# Mutations in a minibinder against a Simiduia dehydrogenase

The target was a dehydrogenase from Simiduia.

Target sequence: METRLDYLAYHKHLIAQLAQRATELLESAPFREEAHSDLSKRLTALVNASPDDAFYTEGQACLCKIIAAWPQLTSSVARDLLWFFGGDCLQFMPDDEIRQFQTLDEARFEAESTGDTPDYGKLRQQIFGLH

Starting minibinder sequence: MKEVIEAIEKALQILREIVEETGDHSIPAKFFFEKQELLFRRLLRQAASGEVDDAEILQRLQRLEYRIKRFLKKQ

Folding the sequences together gives this model.
């Protein structure tokens, strides 16, 4: 549980948390909307998908649909995922947030250039200054 | 204003040439370049609208160019 997570694994964990929250909302809803059920299935599939071109395109589509049409789940979308998937997701990010993630990416690239696989959660904590 | 916009457009054209000439077609490289293109286009809209002052626009442009240079150096 306190496993050091690399960049991909960290974001896969965030996707899994979102998928779990989607399932919880569907189970507690008095009426299941088909679009929400479809999105929940798509999020679960992303958790296990290989990170090919389709993975990123699908993630972008899922997040944009959640923000557009599923307000109860939108508050559970980690900002990291908007940056991670990119594309149309960037439209939801203010400039100061983009600058923070650019700085974090720069630090990650520097660490990786030395042959290391950084603990991404620790690196994120250092850059964002959260204590 | 016009000078800043021209600088951004030139940088965007250079990025597109780099993408066409790069031999690295890996998924990480592809998404890195696509994200940079979107950020240049966002900066261009901000410059054209006047919502961000020219000095800040130029600083952000320089940072984007530096990030691309660092990425290419690692390849």
């Amino acid at each position: 549980m306190e496993t050091r997570l690399d960049y991909l694994a960290y974001h896969k964990h965030l996707i899994a948390q979102l998928a779990q929250r989607a399932t919880e909302l569907l189970e507690s809803a008095p009426f299941r909307e088909e679009a929400h059920s479809d999105l929940s299935k798509r999020l679960t599939a992303l958790v296990n998908a290989s990170p090919d071109d389709a993975f990123y395109t699908e993630g972008q589509a899922c997040l944009c649909k959640i923000i557009a049409a599923w307000p109860q789940l939108t508050s559970s979308v980690a900002r990291d995922l908007l940056w991670f998937f990119g594309g149309d997701c960037l439209q939801f990010m203010p400039d100061d947030e983009i600058r923070q993630f650019q700085t974090l990416d720069e630090a990650r690239f520097e660490a990786e250039s030395t042959g290391d696989t950084p603990d991404y959660g620790k690196l994120r904590q250092q850059i964002f200054g959260l204590h | 204003m016009k000078e800043v916009i021209e600088a951004i457009e030139k940088a965007l054209q250079i990025l597109r040439e780099i993408v066409e000439e790069t031999g690295d077609h890996s998924i990480p490289a592809k998404f890195f370049f696509e994200k940079q293109e979107l950020l240049f286009r966002r900066l261009l809209r901000q410059a054209a609208s006047g919502e961000v002052d020219d000095a800040e626009i130029l600083q952000r442009l320089q940072r984007l160019e530096y990030r691309i240079k660092r990425f290419l150096k690692k390849q």

All structures and changes in binding described here were computed, and none was measured.

## K to R at position 74

Mutating K to R at position 74 of the binder left predicted binding about the same. On helix 3, K74 had rested against target F109 and S113 and formed a salt bridge with E112. Arginine retained only the F109 contact, suggesting that this bridge contributed little. The starting design remained the parent, the best design so far and the basis for the next mutation.

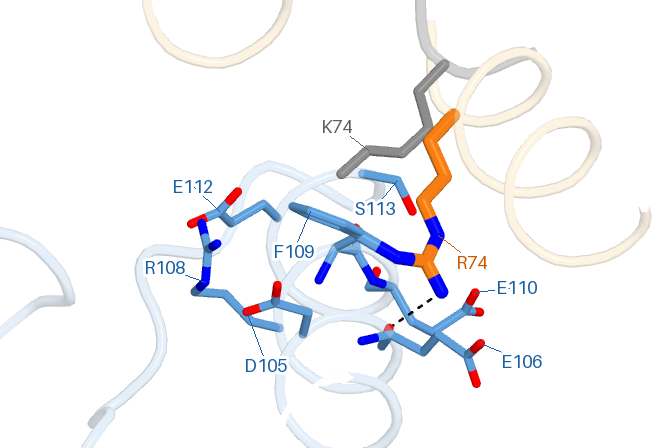
K to R at position 74, with the old side chain in gray, the new one in orange and target residues, including F109, E112 and S113, in blue. Each close-up shows one of several predicted models, with close polar atoms joined by dashes; only those that persist from model to model count as bonds in the text.

## Q to Y at position 36

The design with Q to Y at position 36 was predicted to bind better and became the parent. Q36, on helix 2, had made no lasting contact, whereas tyrosine lay against target Q102 and hydrogen bonded to it. Its large ring and terminal hydroxyl probably spanned a gap that glutamine had left open. Elsewhere, binder F31 gained contact with target D53, and binder R60 lost its packing against target D95.

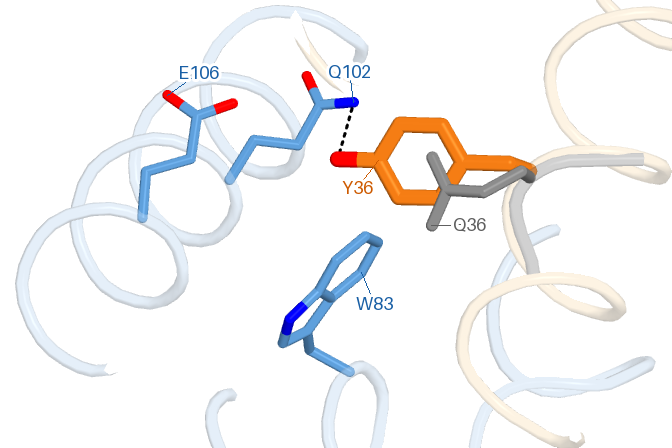
Q to Y at position 36, with target W83, Q102 and E106.

## K to L at position 35

With K to L at position 35, predicted binding was far worse, and the parent was kept. K35, on helix 2, had fitted against target W83, G86 and L90 while donating a hydrogen bond to the W83 backbone. Leucine is shorter and its side chain cannot donate that bond, a plausible cause of the loss. The mutant could not be placed reliably on the target, so its own contacts were unknown.

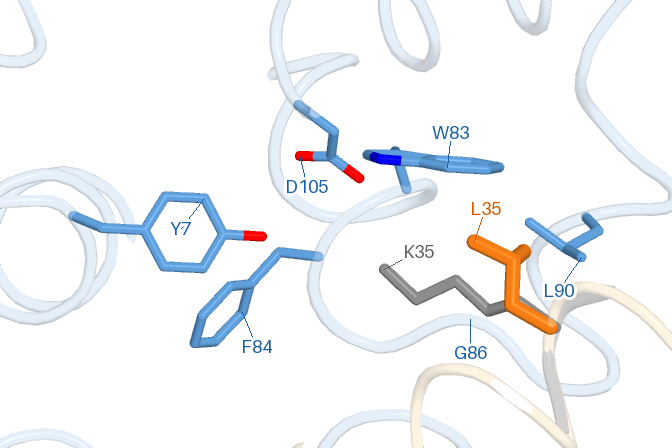
K to L at position 35, overlaid on the parent's pose, with target W83, G86 and L90.

## E to T at position 34

Changing E to T at position 34 made little difference to predicted binding and was not retained. On helix 2, E34 had only grazed target Q60, and threonine found no stable partner. Binder I27 also lost contact with target Y56, without evident cost.

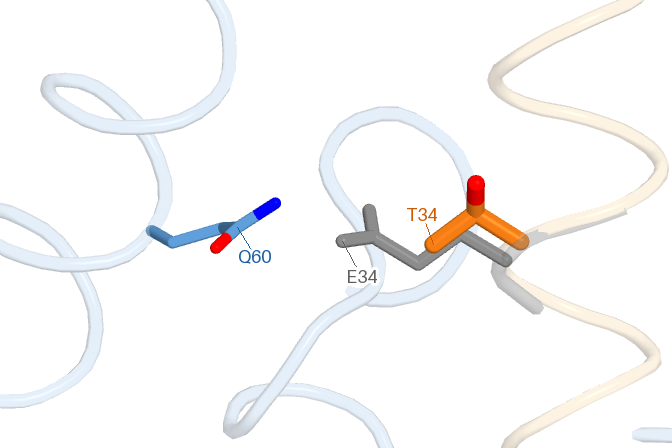
E to T at position 34, beside target Q60.

## R to L at position 60

R to L at position 60 gave a design predicted to bind far worse, which was discarded. R60, on helix 3, had formed a salt bridge with target D95, despite lying near the like charge of target R99. Leucine removed both attraction and repulsion, and the result suggested that the attraction mattered more. No dependable binding arrangement emerged to confirm this.

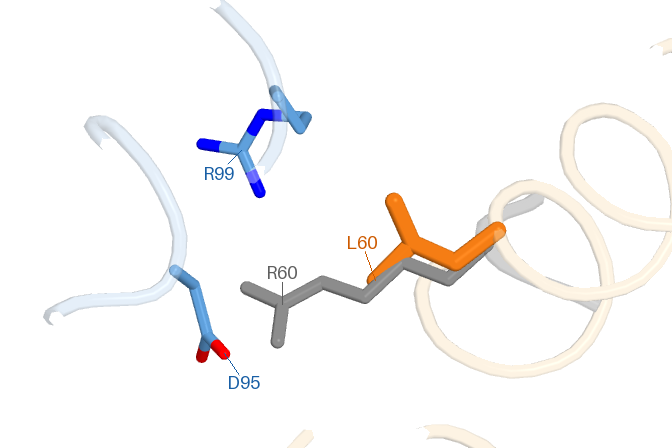
R to L at position 60, overlaid on the parent's pose, with target D95 and R99.

## I to R at position 27 and K to M at position 35

Combining I to R at position 27 with K to M at position 35 made predicted binding far worse, and neither was kept. On the parent's helix 2, I27 had touched target D52 and Y56, and K35 had bonded to the target W83 backbone. The mutant's placement was too uncertain to assign contacts. Methionine, like leucine, lacks lysine's amino group, so both results fitted a need for that hydrogen bond, although R27 may also have contributed.

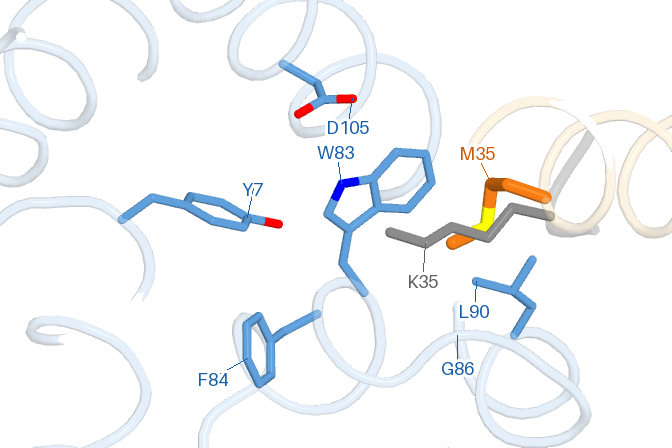
K to M at position 35, with target W83, G86 and L90.

## F to R at position 32 and R to F at position 60

The design carrying F to R at position 32 and R to F at position 60 was predicted to bind far worse, leaving the parent in place. F32, on helix 2, had lain against target F109, which arginine scarcely reached. F60 lost the salt bridge to target D95 and gained no steady replacement. Binder R67 also shifted from target Q102 and E106 to F109. Loss of the aromatic contact, the charge pairs or both could have been responsible.

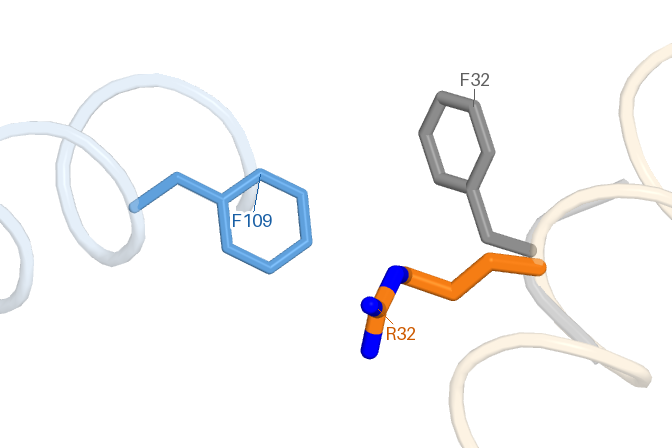
F to R at position 32, beside target F109.

## F to N at position 31 and K to R at position 74

Together, F to N at position 31 and K to R at position 74 improved predicted binding, and both were carried forward. On helix 2, F31 had contacted target D53 and Y56, while asparagine kept only Y56. Position 74 exchanged a salt bridge, made with target E110 in this parent, for packing against F109, and binder R70 settled against target E106.

A small polar residue may suit the neighbourhood of acidic D53 better than a hydrophobic ring. However, R74 had been neutral only in an earlier parent, so the gain could not be assigned to N31 alone.

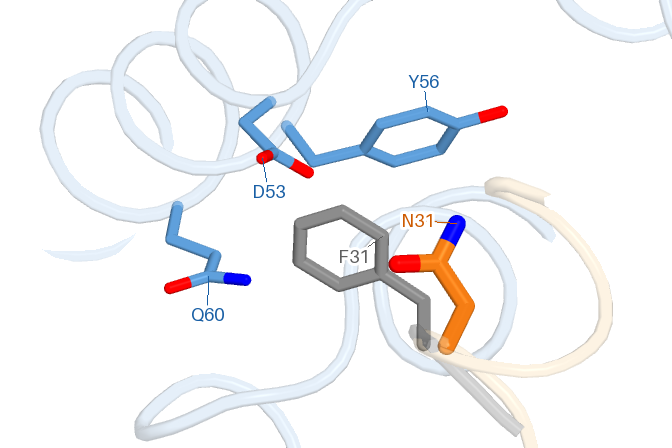
F to N at position 31, with target D53, Y56 and Q60.

## L to I at position 38 and R to E at position 63

With L to I at position 38 and R to E at position 63, the design was predicted to bind better and replaced the parent. On helix 2, isoleucine covered target G87 and L90, as leucine had. On helix 3, R63 had brushed target R99, whereas glutamate formed a salt bridge with it. Turning a like charge into an opposite one was the more obvious explanation, but the mutations were not tested separately.

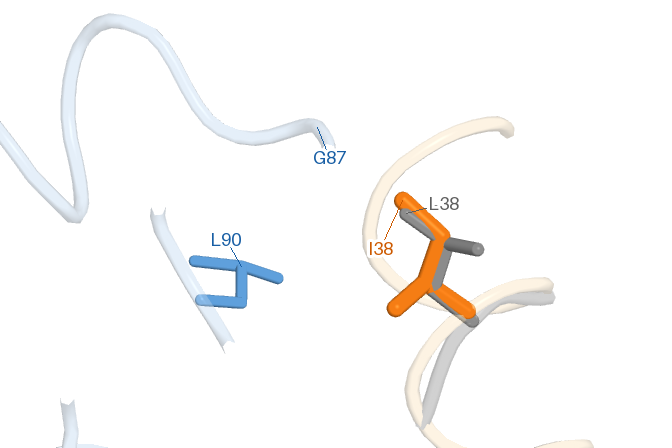
L to I at position 38, with target G87 and L90.

## R to L at position 67

Predicted binding was essentially unchanged by R to L at position 67, which was not adopted. Leucine preserved this helix 3 residue's packing against target Q102 and E106 but gave up the E106 salt bridge. Binder R70 gained a bridge to target E110, and binder R74 to E106 and E110, perhaps in compensation. Meanwhile, binder E63 lost its bridge to target R99, and R70 its packing against E106.

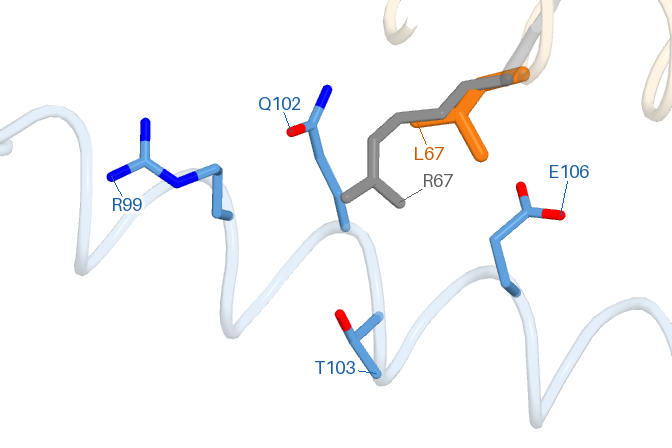
R to L at position 67, with target R99, Q102, T103 and E106.

## I to V at position 8 and F to Y at position 32

Pairing I to V at position 8 with F to Y at position 32 gave a design predicted to bind worse, so the parent stood. Position 8, on helix 1, had no regular target contact with either residue, and Y32 still met target F109. Binder R74 gained packing and a salt bridge with target E110, while binder R70 lost its packing against target E106. These contacts did not clearly explain the decline.

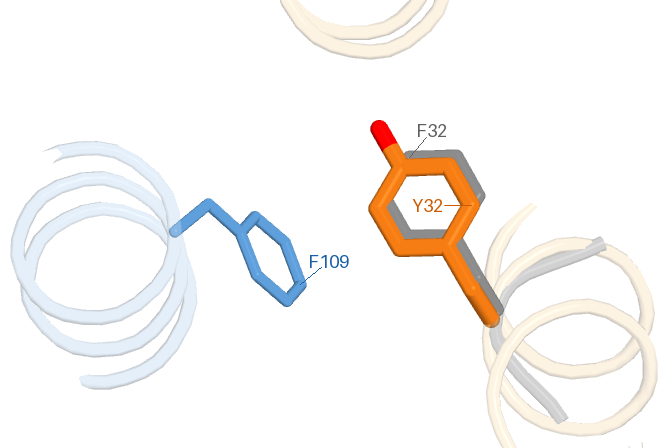
F to Y at position 32, beside target F109.

## A to E at position 48

A to E at position 48 was predicted to be neutral and was not carried forward. Neither residue at this helix 2 site engaged the target consistently, so the added charge presumably had no partner there.

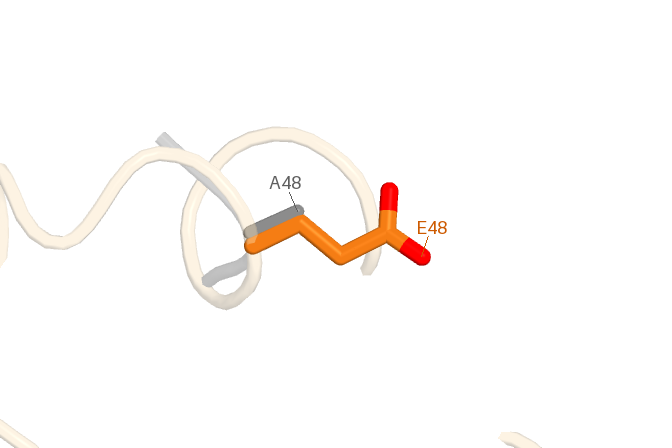
A to E at position 48, with no target residue near enough to draw.

## F to Y at position 32 and E to P at position 51

Binding was predicted to be worse with F to Y at position 32 and E to P at position 51, and both were dropped. Position 51, in a loop, made no lasting target contact before or after. Y32 touched target D105 as well as F109. Binder I27 gained contact with target D53, and binder K35 bonded to the target F84 backbone. Against this, binder Q46 lost its hydrogen bond to target D95, and binder R70 and R74 lost their packing against target E106 and F109, respectively.

Both designs containing Y32 had declined, suggesting that a hydroxyl was poorly accommodated there, though tyrosine was never tested alone.

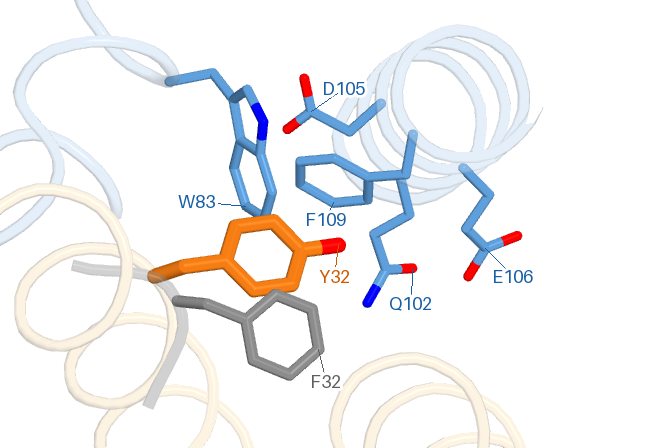
F to Y at position 32, with target D105, E106 and F109.

## D to P at position 24 and R to L at position 67

The design with D to P at position 24 and R to L at position 67 was predicted to bind about as well as the parent, which was retained. Neither residue at loop position 24 held a target contact. L67 again lay against target Q102 and E106 without the salt bridge, and binder R70 traded packing against E106 for a bridge to target E110. Binder R60 left target D95 to rest against R99 and hydrogen bond to Q102, which may explain why losing its bridge was tolerated here.

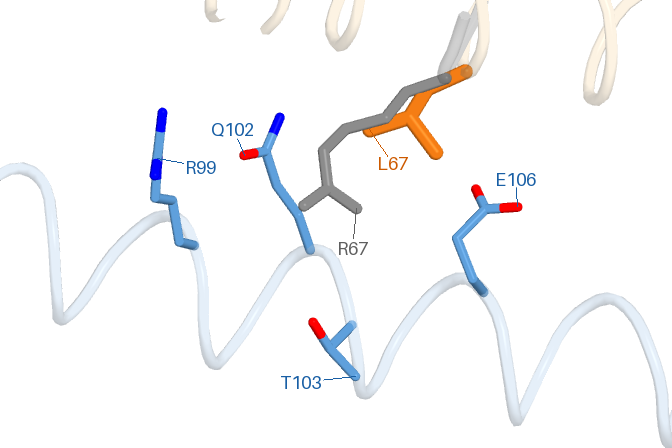
R to L at position 67, near target Q102 and E106.

## I to V at position 27 and R to L at position 67

I to V at position 27, together with R to L at position 67, worsened predicted binding, and the design was set aside. Valine kept isoleucine's contact with target Y56 and added D52, while L67 lay against target E106 and F109 rather than Q102. Binder R70 lost both its packing and its salt bridge with E106, although binder N31, Y36 and R60 gained contacts with target F84, W83 and D95, respectively. Because L67 alone had been neutral in this parent, the smaller V27 was implicated, at least in this combination.

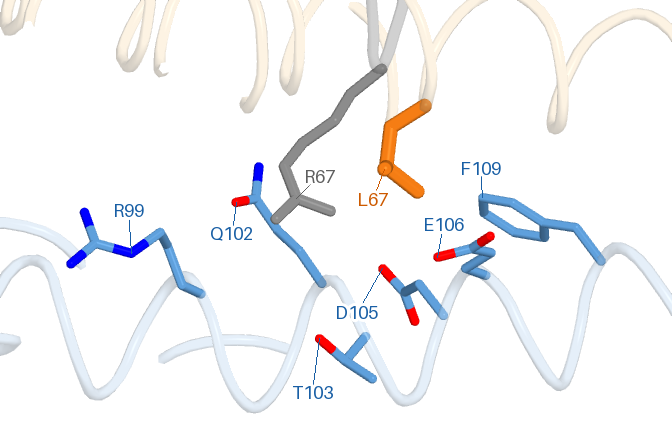
R to L at position 67, with target Q102, E106 and F109.

## G to H at position 50

No appreciable change in predicted binding followed G to H at position 50, and the parent was kept. This loop position made no persistent target contact as either glycine or histidine.

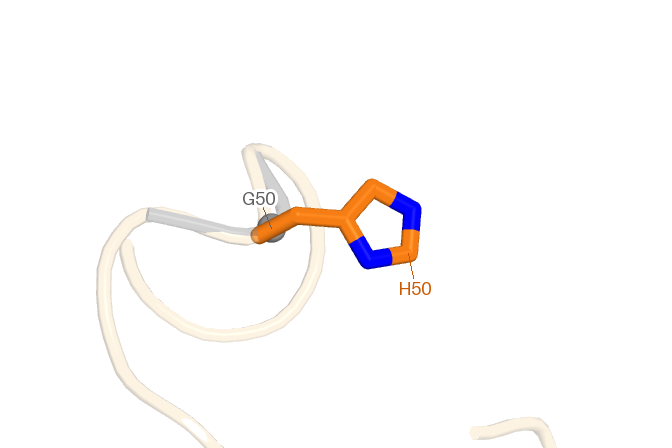
G to H at position 50, with no target residue close enough to show.

## The final design and what the predictions favored

The best design combined Q to Y at position 36, F to N at position 31, K to R at position 74, L to I at position 38 and R to E at position 63. It was predicted to bind far better than the starting design, with a confidently modelled interface.

Final sequence: MKEVIEAIEKALQILREIVEETGDHSIPAKNFFEKYEILFRRLLRQAASGEVDDAEILQRLQELEYRIKRFLKRQ

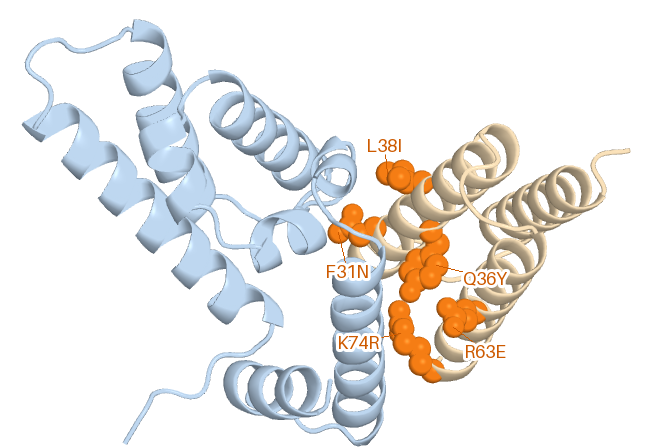
The final complex, with the target in pale blue, the binder in pale orange and side chains that differ from the start as orange spheres.

The predictions favored an interface carried by binder helices 2 and 3. On helix 2, they favored lysine at position 35 for the target W83 backbone, tyrosine at 36 for Q102 and phenylalanine at 32 for F109. Aliphatic residues at 38 and 39 covered target G87, L90, W83 and I98, while isoleucine at 27 and a small polar residue at 31 met Y56.

Around this packing, the favored design complemented the target's charges. Binder K30 paired with target D53, binder R42, Q46 and R60 with D95, binder E63 with R99, and binder R67 and R70 with E106, although leucine was tolerated at 67. Binder F71 and R74 added packing against target F109.

The predictions argued most clearly against hydrophobic replacements at positions 35 and 60 and, on evidence from paired mutations, against arginine or tyrosine at 32 and valine at 27. Mutations away from the interface offered no predicted gain.